# Tuning a nanobody against a hemerythrin-like protein

An arginine stands out on this target, the lone positive charge in a helical patch otherwise made of acidic, polar and hydrophobic residues. The patch belongs to a hemerythrin-like domain-containing protein from Micrococcales, and the binder is a 117-residue nanobody. Every structure and outcome here comes from computer prediction, not from laboratory measurement.

Target sequence: MTTTAGEPQTKLDAEIEAERLTVLRRRRAELLGAINELERALAAPIPGGPLAWVQRVSAALLQLSGDFRDHVELTEGPDGLYGAVIRSTPRLTHQVEKLTQDHATLTELMSDLLTLVGQAAGSFARGESMSDDLDDVRERGTALIAALVRHRQRGSDLMYEGYSVDMGGQD

Starting nanobody: QVQLVESGGGLVQSGDSLRLSCTASGRDAWLFSMGWYRQAPGKRRELVADITFRGKTNYADSVKGRFTISRDNTKDTVYLQMNSLKPEDTAVYYCNANFSALQLEYWGKGTQVTVSS

Co-folded model of the target and the binder:
């Protein structure tokens, strides 16, 4: 009998691991939905005025940041999946570290973009031109989406290598 | 949609220490600046300390060197360690969370700190 590492102590341990994966799939689906809404908001024409566009982008960003925070907690939290991967498959430690660094970088980008959106709303309220602000929001928003998509793919690769679990678009 | 809950207030003697905690409910406060304001009877509410999600701190001159603000983003909690307390620190202490660029701001109900001489 050589099934030592990762073997459940009881049915309860196996059920806890299955619950974690179910939550992870749900959180990843929620995050993808928030990414897609931000993309739609950024791509929308500016019908009836730039303030409505800014409000939609702002709401999408706030929802995205909350869903991303849930993702960070599930992966990096005290009982998070990244620690479990390192314990079961230590050769993946470098990949976990890169994903963790991505979390910090993406958080900074979200905070910076939220600030820029607020500045655009302020320019509108002062009667100033918003056109440069809106172009900047679109450019940075598109870059954020691209970075989130790449991060999500790297997370899928980690789960496949660590647990033989396919987390891509199928989940 | 953010609610802030303070704890840790009380009655202490001059020179004592006290630690305040404020926990945010709601995912949106994660990227907000958080901090503490205080209001003594008959006085205006004033900033005591704040901290950004990145950890950059700001203190009122009257508390520098005595008070320390810190933040645990995994618990959505901000702390105010208050050392060398003086009677003039007596006030209701309010937790605040804000994202000023979006004009979003939330307040706790406050916790009383009383410093006797």
């Amino acid at each position: 009998m050589t099934t030592t590492a990762g073997e459940p102590q009881t049915k309860l341990d196996a059920e806890i691991e299955a619950e974690r994966l179910t939550v992870l799939r749900r959180r990843r689906a929620e995050l993808l939905g928030a990414i897609n809404e931000l993309e739609r908001a950024l791509a929308a024409p500016i019908p009836g005025g730039p303030l409505a566009w800014v409000q939609r982008v702002s709401a999408a960003l706030l929802q995205l940041s909350g869903d991303f925070r849930d993702h960070v907690e599930l992966t990096e939290g005290p009982d998070g999946l990244y620690g479990a991967v390192i314990r079961s498959t230590p050769r993946l430690t470098h990949q976990v570290e890169k994903l963790t660094q991505d979390h910090a970088t993406l958080t900074e980008l979200m905070s910076d973009l939220l600030t820029l959106v607020g500045q655009a709303a302020g320019s509108f309220a002062r009667g100033e031109s918003m056109s440069d602000d809106l172009d900047d929001v679109r450019e940075r928003g598109t870059a954020l989406i691209a970075a989130l998509v790449r991060h999500r793919q790297r997370g899928s690769d980690l789960m496949y290598e660590g647990y033989s679990v396919d987390m891509g678009g199928q989940d | 949609q953010v609610q802030l809950v303070e704890s840790g207030g009380g009655l202490v003697q001059s020179g004592d220490s006290l630690r305040l905690s404020c926990t945010a409910s709601g995912r949106d406060a994660w990227l907000f600046s958080m901090g503490w304001y205080r209001q003594a009877p008959g006085k205006r509410r004033e900033l005591v300390a704040d901290i950004t999600f990145r950890g950059k701190t700001n203190y009122a001159d009257s508390v520098k060197g005595r008070f320390t603000i810190s933040r645990d983003n995994t618990k959505d909690t901000v702390y105010l360690q208050m050392n060398s307390l003086k009677p003039e620190d007596t006030a209701v202490y309010y937790c605040n969370a804000n994202f000023s660029a979006l004009q979003l701001e939330y307040w706790g109900k406050g916790t009383q700190v009383t410093v006797s001489s």

Residues are numbered sequentially along each chain, not by an antibody scheme. In the starting model, the nanobody's CDR1 loop sets R27 against the target's D67 and D70, and W30 against the stretch around that arginine, R69. From CDR2, R54 pairs with the target's E108 and D112, while CDR3 rests near the target's L114.

All mutations are in the nanobody. Each variant is built from, and compared with, the best design so far, which we call the reference.

## 1. What do D28L and L31F do together?

Prediction: The pair comes out behind. In the starting design, CDR1's D28 only grazes the target's L62, and L31 lies against the target's S111. The mutations remove a charge and add an aromatic ring, and the variant has no reliable binding pose. With both changed at once, we cannot yet say which is responsible. The starting design remains the reference.

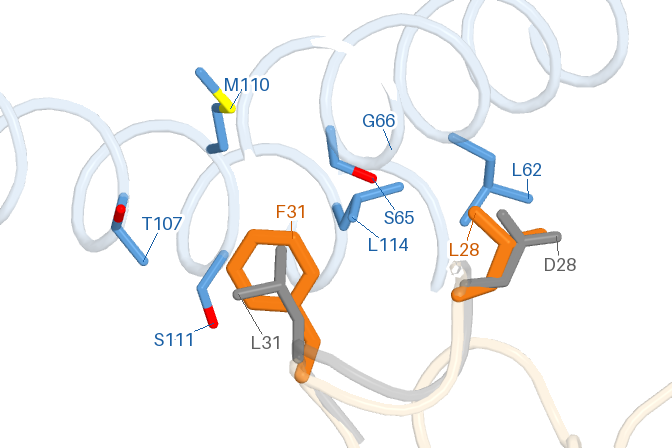
D28L and L31F near the target's L62, S65 and S111, with old side chains in gray, new ones in orange and target residues in blue. Throughout, dashed lines are the polar contacts of just the one model drawn; the text counts only contacts that most of the models share.

## 2. How does D28L fare alone?

Prediction: This variant comes out ahead. Where aspartate hardly met the target's L62, leucine settles against it. A nonpolar side chain is probably a better neighbor for that leucine than a carboxylate, which prefers water.

The pose shifts too. The nanobody's L31 reaches L62, F53 reaches L114 and R54 reaches S111, while W30 lets go of F68 and T107 and the framework's D76 loses its salt bridge to R69. D28L joins the reference, and L31F now looks like the liability in variant 1.

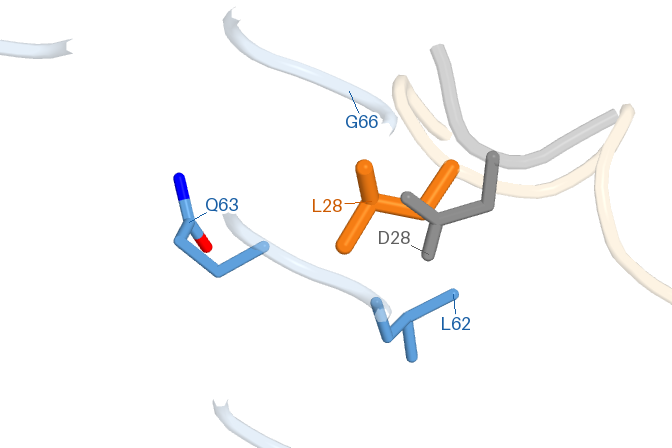
D28L beside the target's L62, Q63 and G66.

## 3. What happens with L31I and A101V?

Prediction: The combination falls far behind. In the reference, L31 sits against the target's L62 and S65, and CDR3's A101 skims Q55, S58, V117, G118 and A121. Both replacements branch at the beta carbon, putting bulk close to the backbone. No dependable pose emerges to show whether either one fits, and neither is kept.

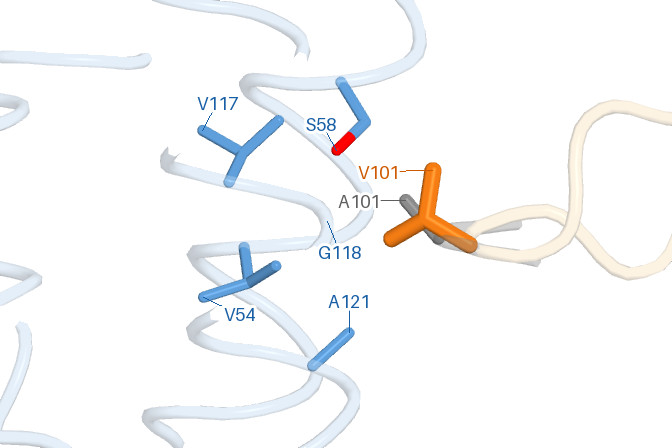
A101V with the target's V54, S58, V117, G118 and A121.

## 4. What about L31I with F53Y?

Prediction: This pair also lands far behind. CDR2's F53 lies across the target's S111 and L114, and tyrosine adds a hydroxyl that would need water or a hydrogen-bond partner. The model again cannot place the nanobody with confidence. Since L31I is shared with variant 3, suspicion falls on it, and the reference stays unchanged.

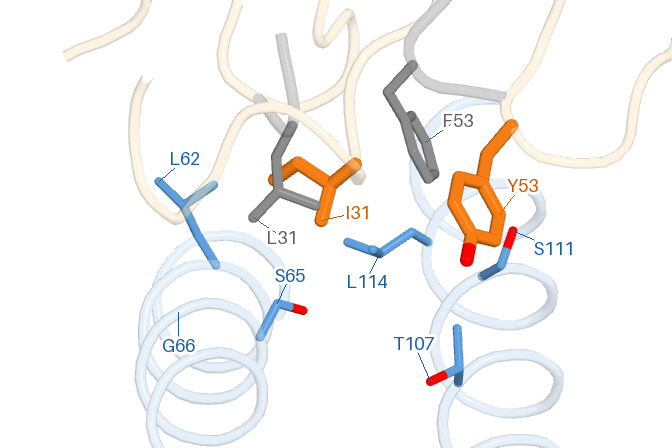
L31I and F53Y with the target's L62, S65, S111 and L114.

## 5. What does L31I do by itself?

Prediction: Alone, L31I comes out far behind. Leucine's contacts with the target's L62 and S65 give way to an uncertain pose. Isoleucine is the same size and similarly hydrophobic, so the likely issue is how its shape fits this version of the loop.

L31I is thus enough to account for variants 3 and 4, which tell us little about A101V or F53Y. The reference still carries only D28L.

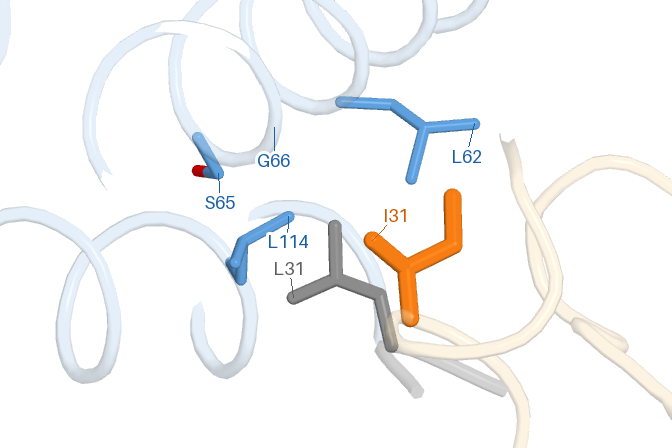
L31I laid onto the reference's pose, near the target's L62, S65, G66 and L114.

## 6. How does L31I fare alongside S33P?

Prediction: Together they come out ahead. Position 31 changes partners, from the target's L62 and S65 to M110, S111 and L114, a largely hydrophobic spot well suited to isoleucine. The nanobody's F32 picks up L62, and W30 regains T107 and hydrogen-bonds to the backbone of S65. In exchange, F53 leaves L114 and the framework's N73 loses its backbone hydrogen bond to R69.

Neither serine nor proline at CDR1 position 33 holds a lasting contact with the target, yet S33P is all that separates this variant from variant 5. Proline restricts the backbone, so it plausibly shapes the loop in a way that lets isoleucine fit. We have no test of S33P alone, and both mutations enter the reference.

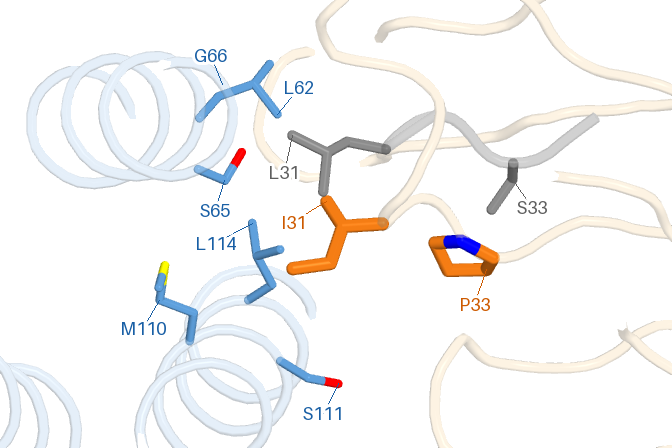
L31I and S33P with the target's L62, S65, M110, S111 and L114.

## 7. What does R54K change?

Prediction: The variant comes out about level with the reference. In CDR2, R54 leans on the target's E108 and forms a salt bridge with D112. Lysine bridges to both acids and touches S111. Either positive side chain seems to serve this acidic corner, and the added salt bridge brings no clear predicted gain. R54 stays.

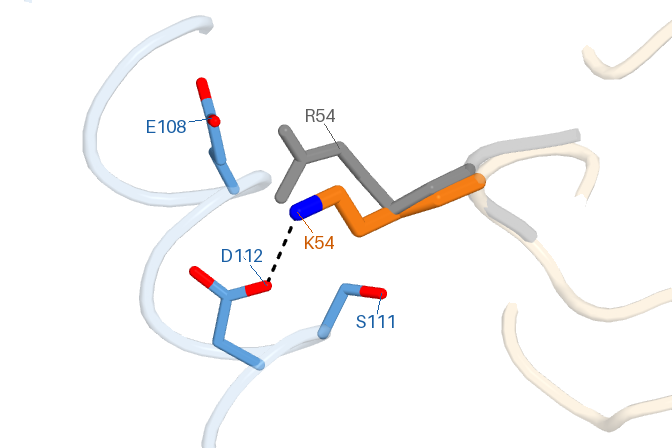
R54K with the target's E108, S111 and D112.

## 8. What is the effect of I31F?

Prediction: Phenylalanine puts the design far behind. It keeps isoleucine's contacts with the target's M110, S111 and L114 and extends to S65 and T107. Next door, however, W30 loses both its packing and its backbone hydrogen bond with S65, although it gains F68.

The ring probably crowds the tryptophan, which would agree with the setback from L31F in variant 1. A residue can touch more of the target and still make a poorer predicted interface. I31 is retained.

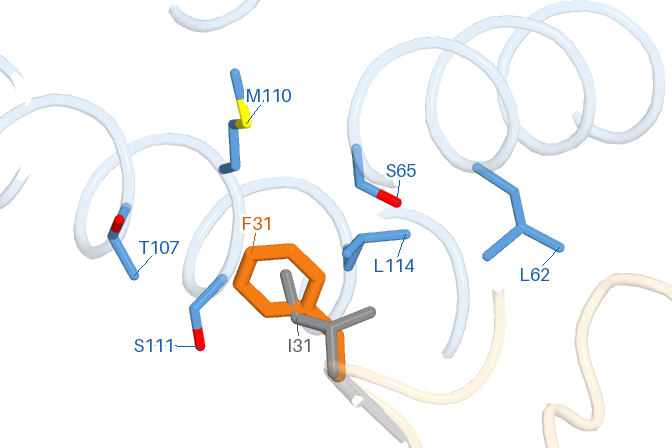
I31F among the target's S65, T107, M110, S111 and L114.

## 9. What follows from W30V?

Prediction: W30V ends up far behind. This CDR1 tryptophan spreads across the target's S65, R69 and T107 and hydrogen-bonds to the S65 backbone. Valine has neither the broad ring nor its NH donor, and the variant finds no convincing pose. That suggests W30 is an anchor, and it stays in the reference.

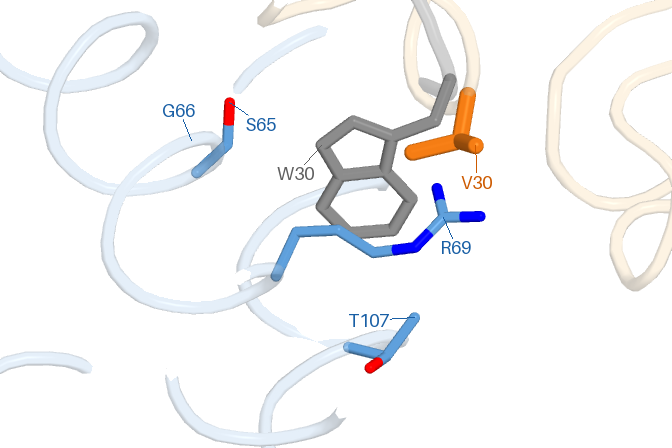
W30V laid onto the reference's pose, with the target's S65, G66, R69 and T107.

## 10. How does L28V compare?

Prediction: Valine comes out behind leucine. Both touch the target's L62, so the contacts alone do not explain the difference. Valine is shorter and branches earlier, and it may cover L62 less well or suit the loop less. Of the residues tried here, only leucine combines reach with a nonpolar tip, and it is kept.

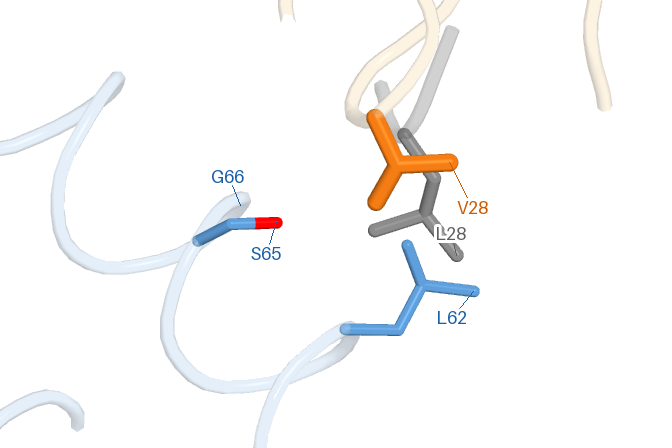
L28V beside the target's L62, S65 and G66.

## 11. What do I31N and A101V do as a pair?

Prediction: They come out far behind, with no trustworthy pose. In the reference, I31 nestles against the target's M110, S111 and L114, and A101 meets V117. Putting a polar amide beside methionine and leucine is a plausible cause, but this variant cannot separate it from the larger side chain at 101. Neither mutation carries forward.

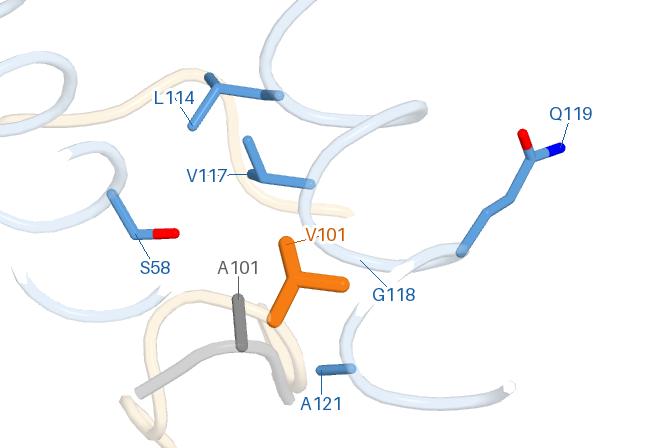
A101V laid onto the reference's pose, near the target's S58, L114, V117 and A121.

## 12. Where do R27H and F99W lead?

Prediction: The variant finishes far behind. In the reference, R27 rests on the target's G66 and forms salt bridges with D67 and D70, while CDR3's F99 covers S58, L62, L114 and V117. The variant docks differently: H27 touches the target's Q101 and hydrogen-bonds to T105, and W99 meets L109, R140 and A143.

Histidine is shorter than arginine and mostly uncharged, and tryptophan may be too large for phenylalanine's place. Either could dislodge the original pose, and both mutations are dropped.

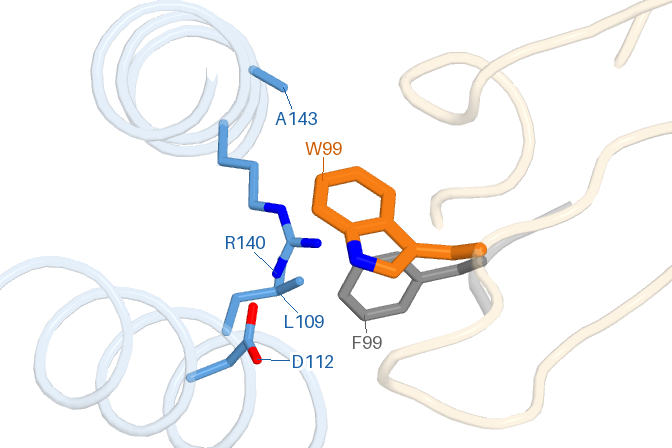
F99W with the old binder laid onto the new pose, near the target's L109, D112, R140 and A143.

## 13. What comes of I31L and L102K?

Prediction: This pair trails far behind the reference, and its pose is unresolved. I31L restores the original leucine, now in a loop containing P33, and may disturb the fit against the target's M110, S111 and L114. L102K puts a charge where CDR3's leucine lies along Q55, S58 and A59, none of which offers an opposite charge. The cost cannot be assigned to either mutation, and the reference holds.

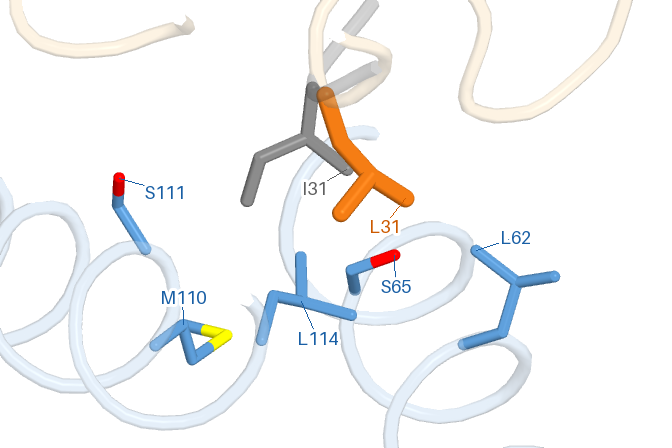
I31L laid onto the reference's pose, with the target's L62, S65, M110, S111 and L114.

## 14. What does F32L do?

Prediction: F32L moves ahead of the reference. CDR1's F32 presses on the target's L62, whereas leucine only brushes it, so the contacts do not account for the gain. With the nanobody's L28 and F99 already on L62, a smaller neighbor might ease crowding, though that is conjecture. F32L is carried forward.

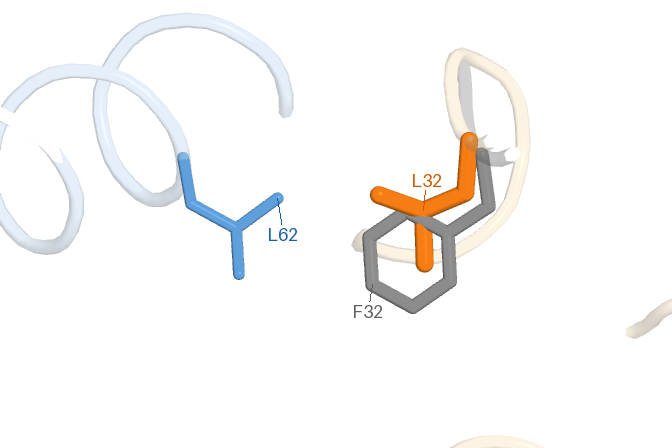
F32L next to the target's L62.

## 15. How do S100K and A101V fare together?

Prediction: The two CDR3 mutations come out ahead. S100 only just reaches the target's G118, and K100 has no persistent target contact. At 101, alanine's contact with V117 gives way to valine packing against S58 and A121, with a backbone hydrogen bond to Q55. The nanobody's W30 also regains the target's F68.

Valine may fill the space by these small residues better, but lysine could contribute indirectly, so the credit belongs to the pair. The earlier variants containing A101V both changed position 31 as well, which may have masked any benefit. Both mutations are kept.

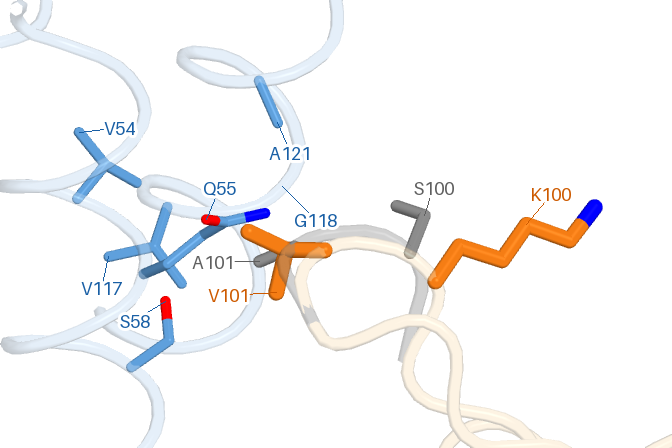
S100K and A101V with the target's Q55, S58, V117, G118 and A121.

## The resulting design

The best design carries D28L, L31I, F32L, S33P, S100K and A101V. It comes out far ahead of the start in the prediction, with a confidently modelled interface.

Final nanobody: QVQLVESGGGLVQSGDSLRLSCTASGRLAWILPMGWYRQAPGKRRELVADITFRGKTNYADSVKGRFTISRDNTKDTVYLQMNSLKPEDTAVYYCNANFKVLQLEYWGKGTQVTVSS

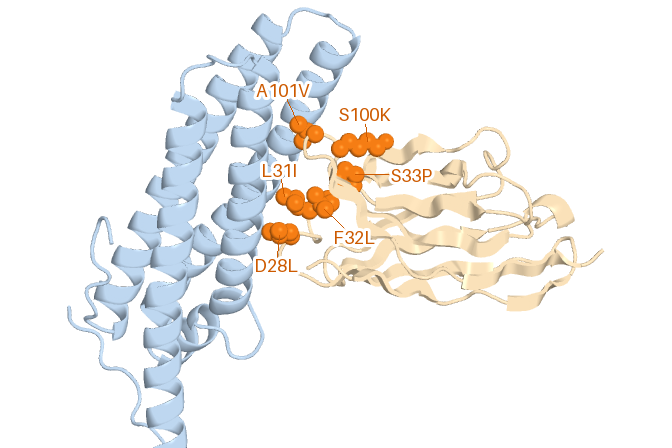
The whole final complex, with the target in pale blue, the nanobody in pale orange and side chains that differ from the start as orange spheres.

## What this target wants

The predictions favor a hydrophobic center with complementary charges around it. CDR1 supplies leucine at 28 for the target's L62, tryptophan at 30 for S65, F68, R69 and T107, and isoleucine at 31 for S65, M110, S111 and L114. That isoleucine is favored only with proline at 33, and leucine is preferred to phenylalanine at 32.

In CDR3, the favored design sets F99 over the target's S58, L62, L114 and V117, V101 against S58 and A121, and L102 along Q55, S58 and A59. K100 accompanies V101 without a steady contact of its own.

Around the center, the nanobody's R27 meets D67 and D70, D76 meets R69, and F53 rests on T107. At 54, either arginine or lysine suits the target's E108 and D112.

The predictions argue against aspartate or valine at 28, valine at 30, phenylalanine at 31, and isoleucine at 31 without the proline. I31N, I31L, L102K, R27H and F99W appear only in pairs that fall behind, so they call for caution, though none is individually shown to be the cause.